Designing an antibody against a clostridial DUF2508 family protein

A phenylalanine stands amid the charged side chains of a helical surface on the target, a DUF2508 family protein from Clostridia. The binder is an antibody Fv. All structures and binding outcomes here are computed predictions, not assay results.

Target: MDWDKEIRFLKKLLKQYKSEFDRLVRNGKTYEYENINEYHRKVFERELIIQNIESRIELCKNRRLL

Starting design: VH: QVQLVQSGAEVKKPGSSVKVSCKASGGSISDYAISWVRQAPGQGLEWMGWIIAYNGKTNYAQKFQGRVIITADESSNTAYMELNSLKSEDTAVYYCAKLVPVIVKVGGRYIYYKEMIWGQGTMVTVSS VL: DIVLTQTPLSLPVSLGDQASISCRSSQSLLTDSGNNYLHWYLQKPGQSPKLLIYKVSNRASGVPDRFSGSGSGTDFTLKISRVEAEDLGVYFCSQSTYNFRYTFGAGTKLELK

The two are predicted to dock like this:
Amino acid sequence: MDWDKEIRFLKKLLKQYKSEFDRLVRNGKTYEYENINEYHRKVFERELIIQNIESRIELCKNRRLL
Amino acid sequence: QVQLVQSGAEVKKPGSSVKVSCKASGGSISDYAISWVRQAPGQGLEWMGWIIAYNGKTNYAQKFQGRVIITADESSNTAYMELNSLKSEDTAVYYCAKLVPVIVKVGGRYIYYKEMIWGQGTMVTVSS
Amino acid sequence: DIVLTQTPLSLPVSLGDQASISCRSSQSLLTDSGNNYLHWYLQKPGQSPKLLIYKVSNRASGVPDRFSGSGSGTDFTLKISRVEAEDLGVYFCSQSTYNFRYTFGAGTKLELK
């Protein structure tokens, strides 16, 4: 397995989701179009995805060391 | 306004199971994640796992994997934590907590963080 | 899972003192997105824990500005500029770095001398 290639792919994906998350948080009023609970749910789901990608990167780094 | 009310204290024998309930009032459990955390007498906090009520997805702490089952019933607005094969070291106060995103505006920017809204706790005592 | 070590475990103070509590992580909490997922909670006697500080330095709603958090990576600090009676209790650091999988420090009891 080319762990460096996988890490590069995951970092690219992370950058995309982080950019969307930052926009979602910065433009909170803009995203309150339906109701505040749906906005908060969306914020939570997006942050969970980001943390999952970060976890996958950490696993690849650990496996690369082996 | 959202409150989490937990079921009452329980005394259990080793080897048995306990199921603690966590009912939300003033809001829905389906809007956010519900986390379970326990605290043994005189000890620190220990995260057990969480559930996302609206889709049923769970995540369990490694220590409790295989012994804990976290569920939610949207119709009764109640989350549950079941801990099996109880031992004396499982004696603790068990808390449910709702993770609520809070977004505040400071100087033209929005700052995001999460606030936990905790239940009152449920004492579970495991003794022979 | 990530281990958090708090020092001191007990911190006797007089009202009006400054207080400083340390939390050290067994591995870096700084992620590739630039976040540090380190939080602080206060548990007053007979009460549930309450969030004070989120992501190192962000005060939760209603938390006075005498509370401040700092640090990065593995070393983090909570400071109270002037301790009031309502600040007494046990302070926990916590992390949720990967998939909101929480771990907690053992706690620091802030108590009167």

Numbering is sequential along each chain. Each round is compared with the reference, the best design so far, and its substitutions carry forward only where stated.

Q: Do heavy-chain D31N and light-chain Y37E strengthen the binder's hold?

A: Yes, predicted binding is far stronger, and both enter the reference. In CDR-H1, N31 trades a salt bridge with target R41 for a hydrogen bond. In CDR-L1, E37 gives up tyrosine's contacts with target Q51 and E54 and sits near the like-charged target E47. These contacts do not explain the gain.

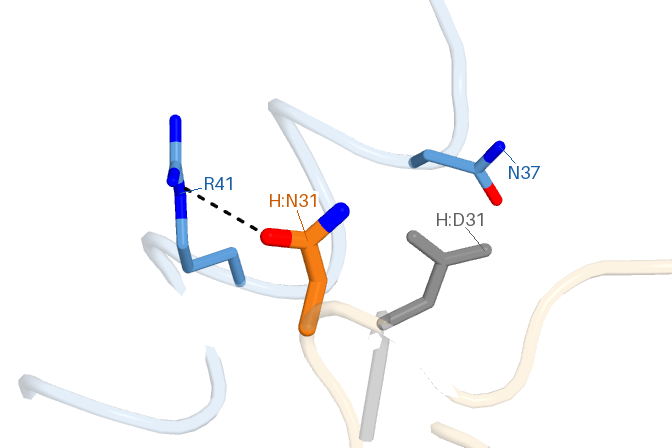
Heavy-chain D31N beside target N37 and R41, with the old side chain gray, the new one orange and target residues blue. Each close-up shows one of several predicted models, with close polar atoms joined by dashes; the discussion ignores those that don't recur across predictions.

Q: Compared with the reference, do heavy-chain Y112L and light-chain N35H improve binding?

A: No, predicted binding declines. In CDR-H3, leucine still touches target F21, V25 and V43 but cannot make tyrosine's hydrogen bond to target E47. That loss may outweigh the bond light-chain H35 gains to target K18.

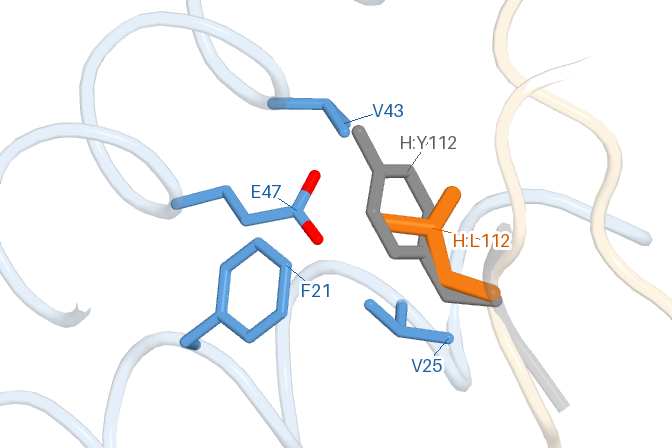
Heavy-chain Y112L with target F21, V25, V43 and E47.

Q: Would heavy-chain V100I and P101L hurt binding?

A: Yes, they are predicted to hurt. Both CDR-H3 positions lose touch with target H40, and L101 meets target V43, which heavy-chain Y112 no longer contacts. Larger side chains may crowd this loop.

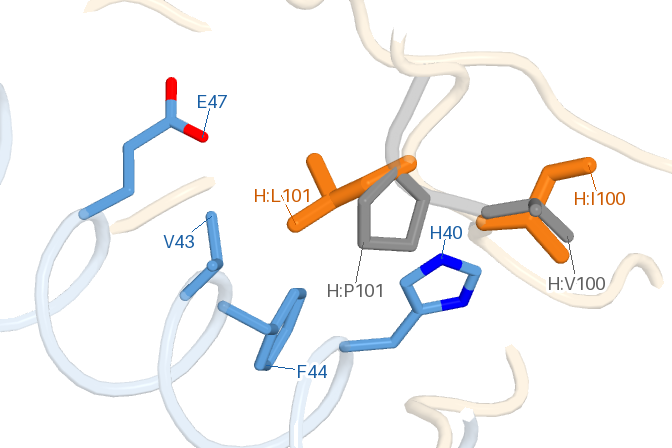
Heavy-chain V100I and P101L with target H40, V43, F44 and E47.

Q: What does light-chain Y98P do to binding?

A: It severely impairs predicted binding. The CDR-L3 tyrosine lies along target E54, S55 and E58; with proline, no reliable complex emerges. Losing the ring or constraining the backbone could be responsible.

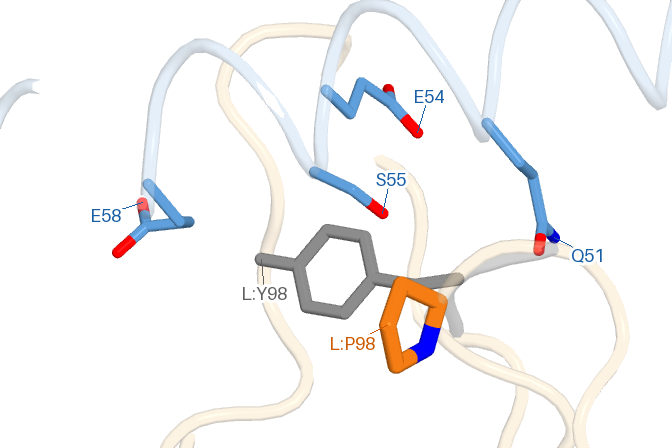
Light-chain Y98P with target Q51, E54, S55 and E58.

Q: With heavy-chain N31D and light-chain N99G, would binding suffer?

A: Yes, predicted binding suffers greatly. D31 touches target N37 but loses the bond to target R41. In CDR-L3, glycine keeps the backbone bond to target Q51 but lacks a side chain to bond with target N52. Either loss could matter.

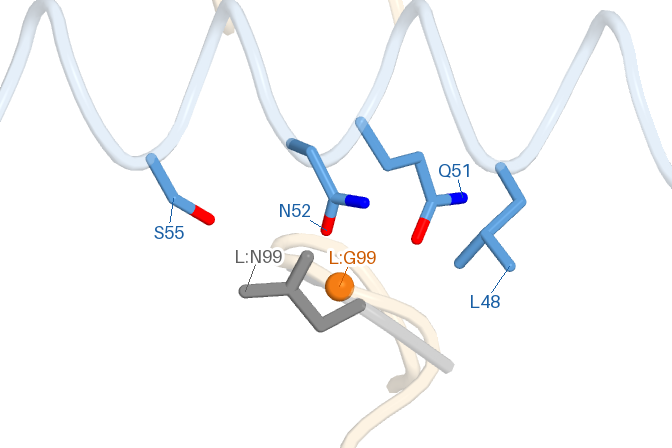
Light-chain N99G with target L48, Q51, N52 and S55.

Q: Do heavy-chain Y54W and Y112H strengthen the hold?

A: Yes, predicted binding strengthens, and both join the reference. In CDR-H2, the broader tryptophan ring reaches target F44 while still touching R41 and hydrogen-bonding to E45. H112 covers less hydrophobic surface but preserves the bond to target E47. Neither can be credited alone.

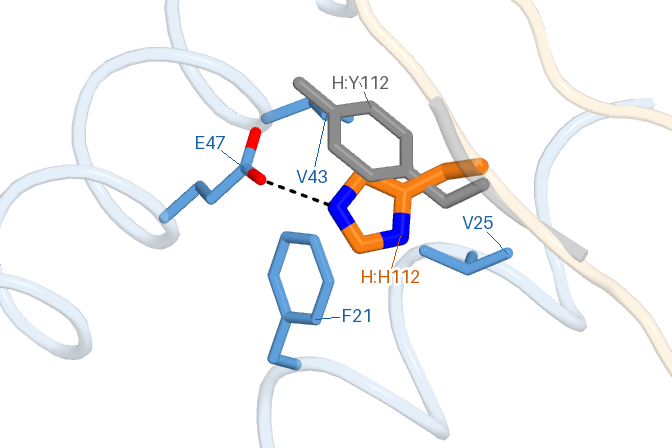
Heavy-chain Y112H with target F21, V25, V43 and E47.

Q: Does binding improve with heavy-chain H112F and light-chain N99V?

A: No, it is predicted to decline. F112 adds contact with target V25 and V43, and V99 with target L48, but the hydrogen bonds to target E47 and N52 disappear. Nonpolar contact seems a poor replacement for them.

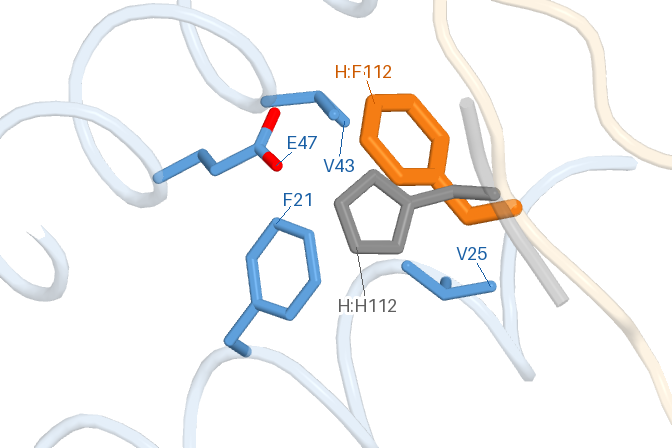
Heavy-chain H112F with target F21, V25, V43 and E47.

Q: Would light-chain D32A hurt binding?

A: No, the model shows no real effect. Alanine in CDR-L1 gives up salt bridges to target K11 and K61, but also removes a negative charge near target E58. The effects may cancel.

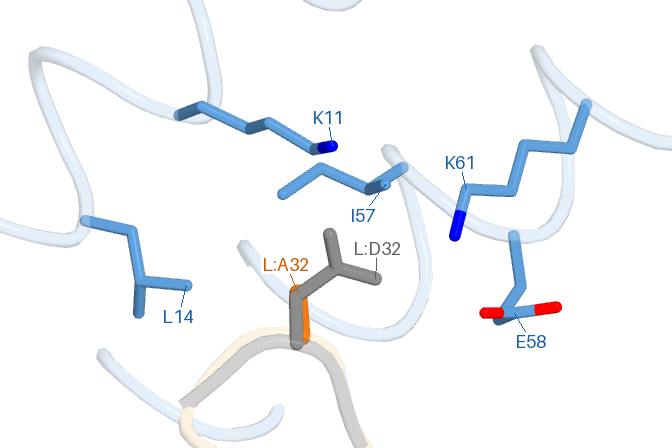
Light-chain D32A with target K11, L14, I57, E58 and K61.

Q: What does heavy-chain Y110I do to binding?

A: It leaves predicted binding about unchanged. Isoleucine rests against target R26 as tyrosine does, so this CDR-H3 position appears not to need a ring.

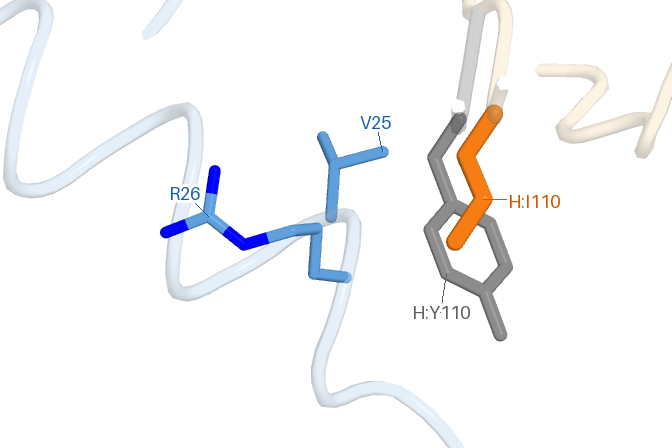
Heavy-chain Y110I with target V25 and R26.

Q: If heavy-chain W54L and light-chain T97V are made, does binding suffer?

A: Yes, predicted binding falls sharply. Leucine keeps target R41 but loses F44 and E45, while V97 in CDR-L3 makes no lasting contact. The binder shifts, parting heavy-chain W50 from target L48 and heavy-chain L99 from target F44. The tryptophan may help seat these loops.

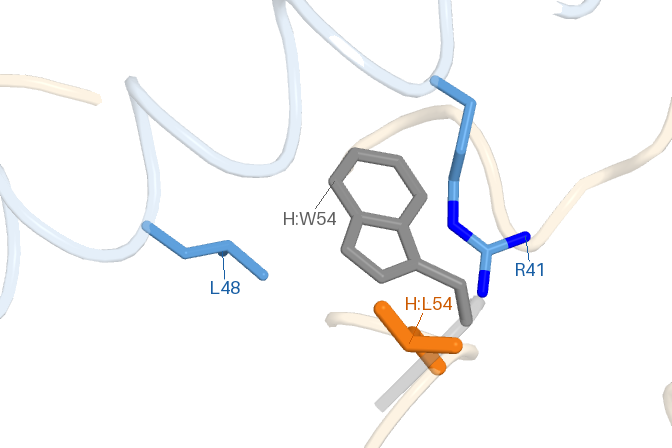
Heavy-chain W54L with target R41 and L48, the old binder overlaid on the new pose.

Q: Does heavy-chain K114N strengthen the hold?

A: Yes, predicted binding strengthens, and N114 joins the reference. This CDR-H3 position exchanges a salt bridge with target E47 for a hydrogen bond and stops touching target F44. A short, neutral amide may be easier to bury than lysine, though the contacts alone do not explain the gain.

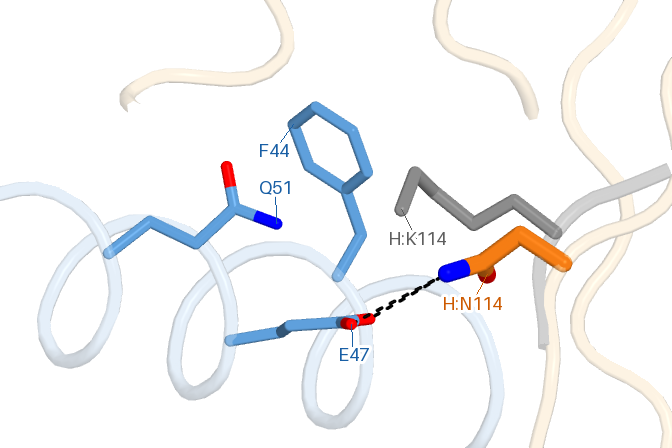
Heavy-chain K114N with target F44, E47 and Q51.

Q: Do heavy-chain Y110S and light-chain E37I improve on the reference?

A: No, predicted binding declines steeply. The small serine only grazes target V25 and R26. Isoleucine removes the like charge near target E47 but merely brushes Q51, and light-chain N99 sits less snugly against target N52. Which substitution costs more is unresolved.

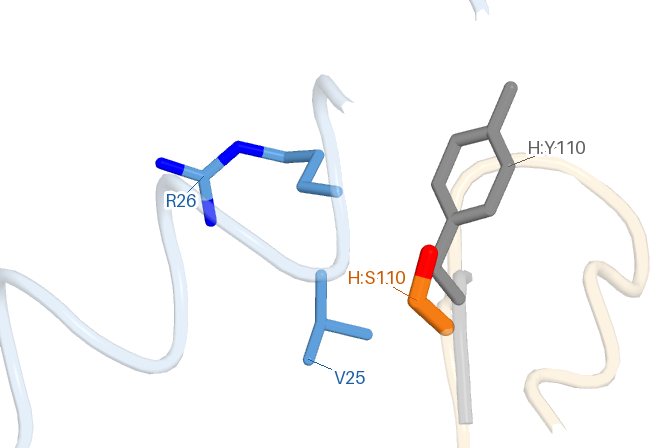
Heavy-chain Y110S with target V25 and R26.

Q: Would light-chain Y98L and N99F hurt binding?

A: Yes, they are predicted to hurt. L98 loses target E54. The bulky F99 lies against target S55, R56 and L59, gaining a backbone bond to S55 but abandoning the bonds to Q51 and N52, which may suit this loop better.

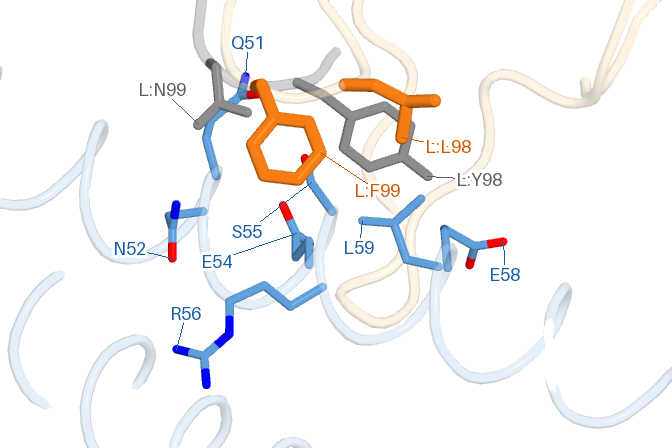
Light-chain Y98L and N99F with target Q51, N52, E54, S55, R56, E58 and L59.

Q: What do heavy-chain W54Y and light-chain N99G do to binding?

A: They impair predicted binding. Tyrosine keeps the bond to target E45 but misses F44, and glycine again forfeits target N52. New contacts between heavy-chain Y32 and target N37 apparently do not compensate.

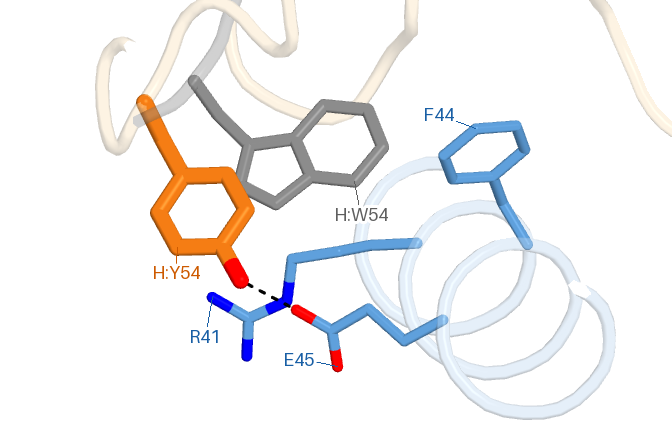
Heavy-chain W54Y with target R41, F44 and E45.

Q: With heavy-chain N31E and light-chain N99R, would binding suffer?

A: Yes, predicted binding suffers. E31 loses the bond to target R41 despite its complementary charge. The long R99 still touches target N52 but hydrogen-bonds to S55 instead. Asparagine's shorter, neutral side chain may fit either position better.

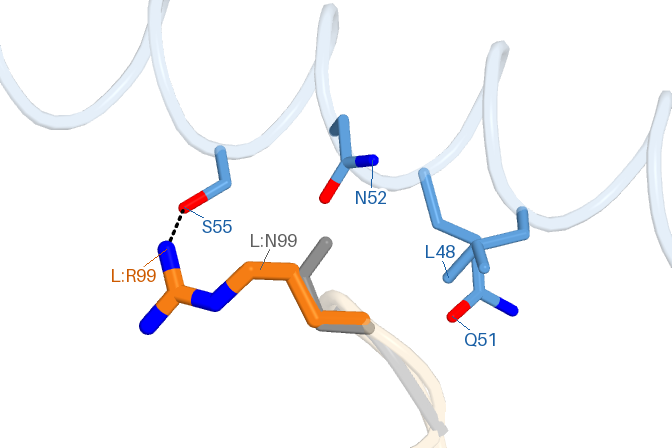
Light-chain N99R with target L48, Q51, N52 and S55.

Q: Do heavy-chain L99P and light-chain F100V strengthen the hold?

A: No, predicted binding is far weaker, with no dependable docked structure. Both original residues touch target F44, and F100 in CDR-L3 also spans target E47, L48 and Q51. Valine may leave a gap, or proline may distort CDR-H3.

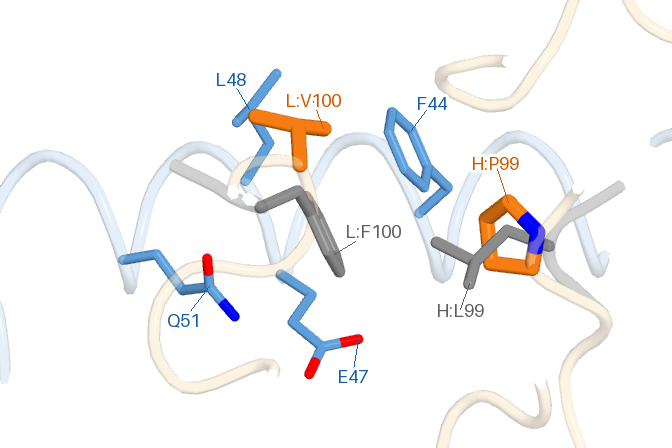
Heavy-chain L99P and light-chain F100V overlaid on the earlier pose, with target F44, E47, L48 and Q51.

Q: Is binding improved by heavy-chain Y110K and light-chain S33I?

A: No, predicted binding is on a par. Lysine lies against target V25 and R26, plausibly through its carbon chain. In CDR-L1, I33 still touches target L14, K18 and E54 but loses serine's hydrogen bonds to E54, which may be dispensable.

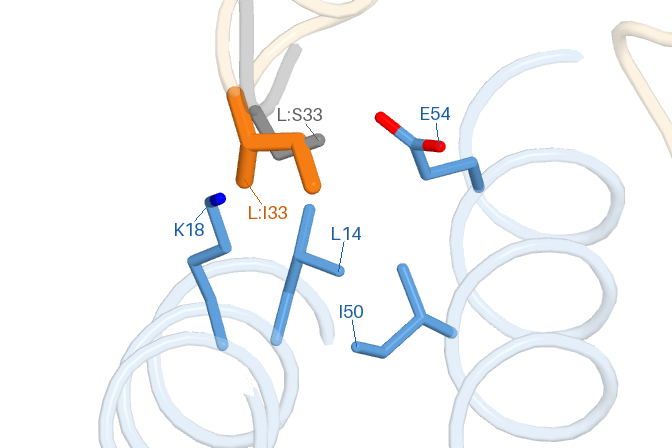
Light-chain S33I with target L14, K18, I50 and E54.

The best design carries heavy-chain D31N, Y54W, Y112H and K114N with light-chain Y37E, and is predicted to bind far better than the start.

Final design: VH: QVQLVQSGAEVKKPGSSVKVSCKASGGSISNYAISWVRQAPGQGLEWMGWIIAWNGKTNYAQKFQGRVIITADESSNTAYMELNSLKSEDTAVYYCAKLVPVIVKVGGRYIHYNEMIWGQGTMVTVSS VL: DIVLTQTPLSLPVSLGDQASISCRSSQSLLTDSGNNELHWYLQKPGQSPKLLIYKVSNRASGVPDRFSGSGSGTDFTLKISRVEAEDLGVYFCSQSTYNFRYTFGAGTKLELK

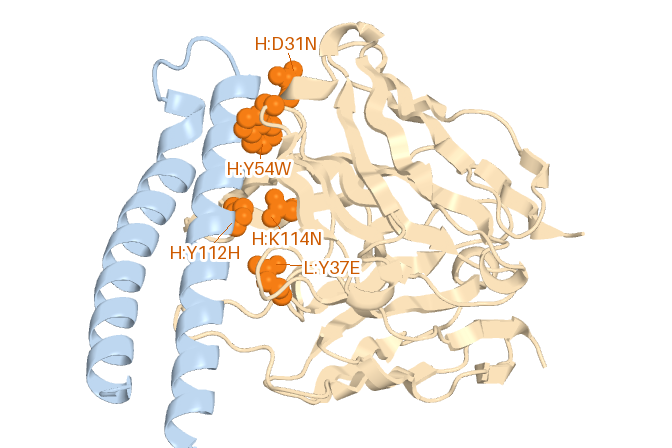
The whole final complex, target pale blue and binder pale orange, with side chains that differ from the start as orange spheres.

The predictions favor hydrophobic cover around target F44 and L48, supplied by heavy-chain A33, W50, I52, W54 and L99 and light-chain F100, with light-chain Y98 lying further along the helix. Around that core they favor neutral hydrogen-bonding side chains: heavy-chain N31 for target R41, heavy-chain W54 for target E45, heavy-chain H112 and N114 for target E47, and light-chain N99 for target N52. The CDR-L3 backbone bonds to target Q51. Light-chain E37 remains, though its own contribution is unclear.

Light-chain positions 32 and 33 look tolerant, as does heavy-chain 110 when its side chain is large enough to reach target R26. Salt bridges do not reliably help. Although most substitutions are tested in pairs, the predictions argue against proline at light-chain 98 or heavy-chain 99, shrinking the aromatics around target F44, and trading the hydrogen bonds to target E47 and N52 for nonpolar bulk.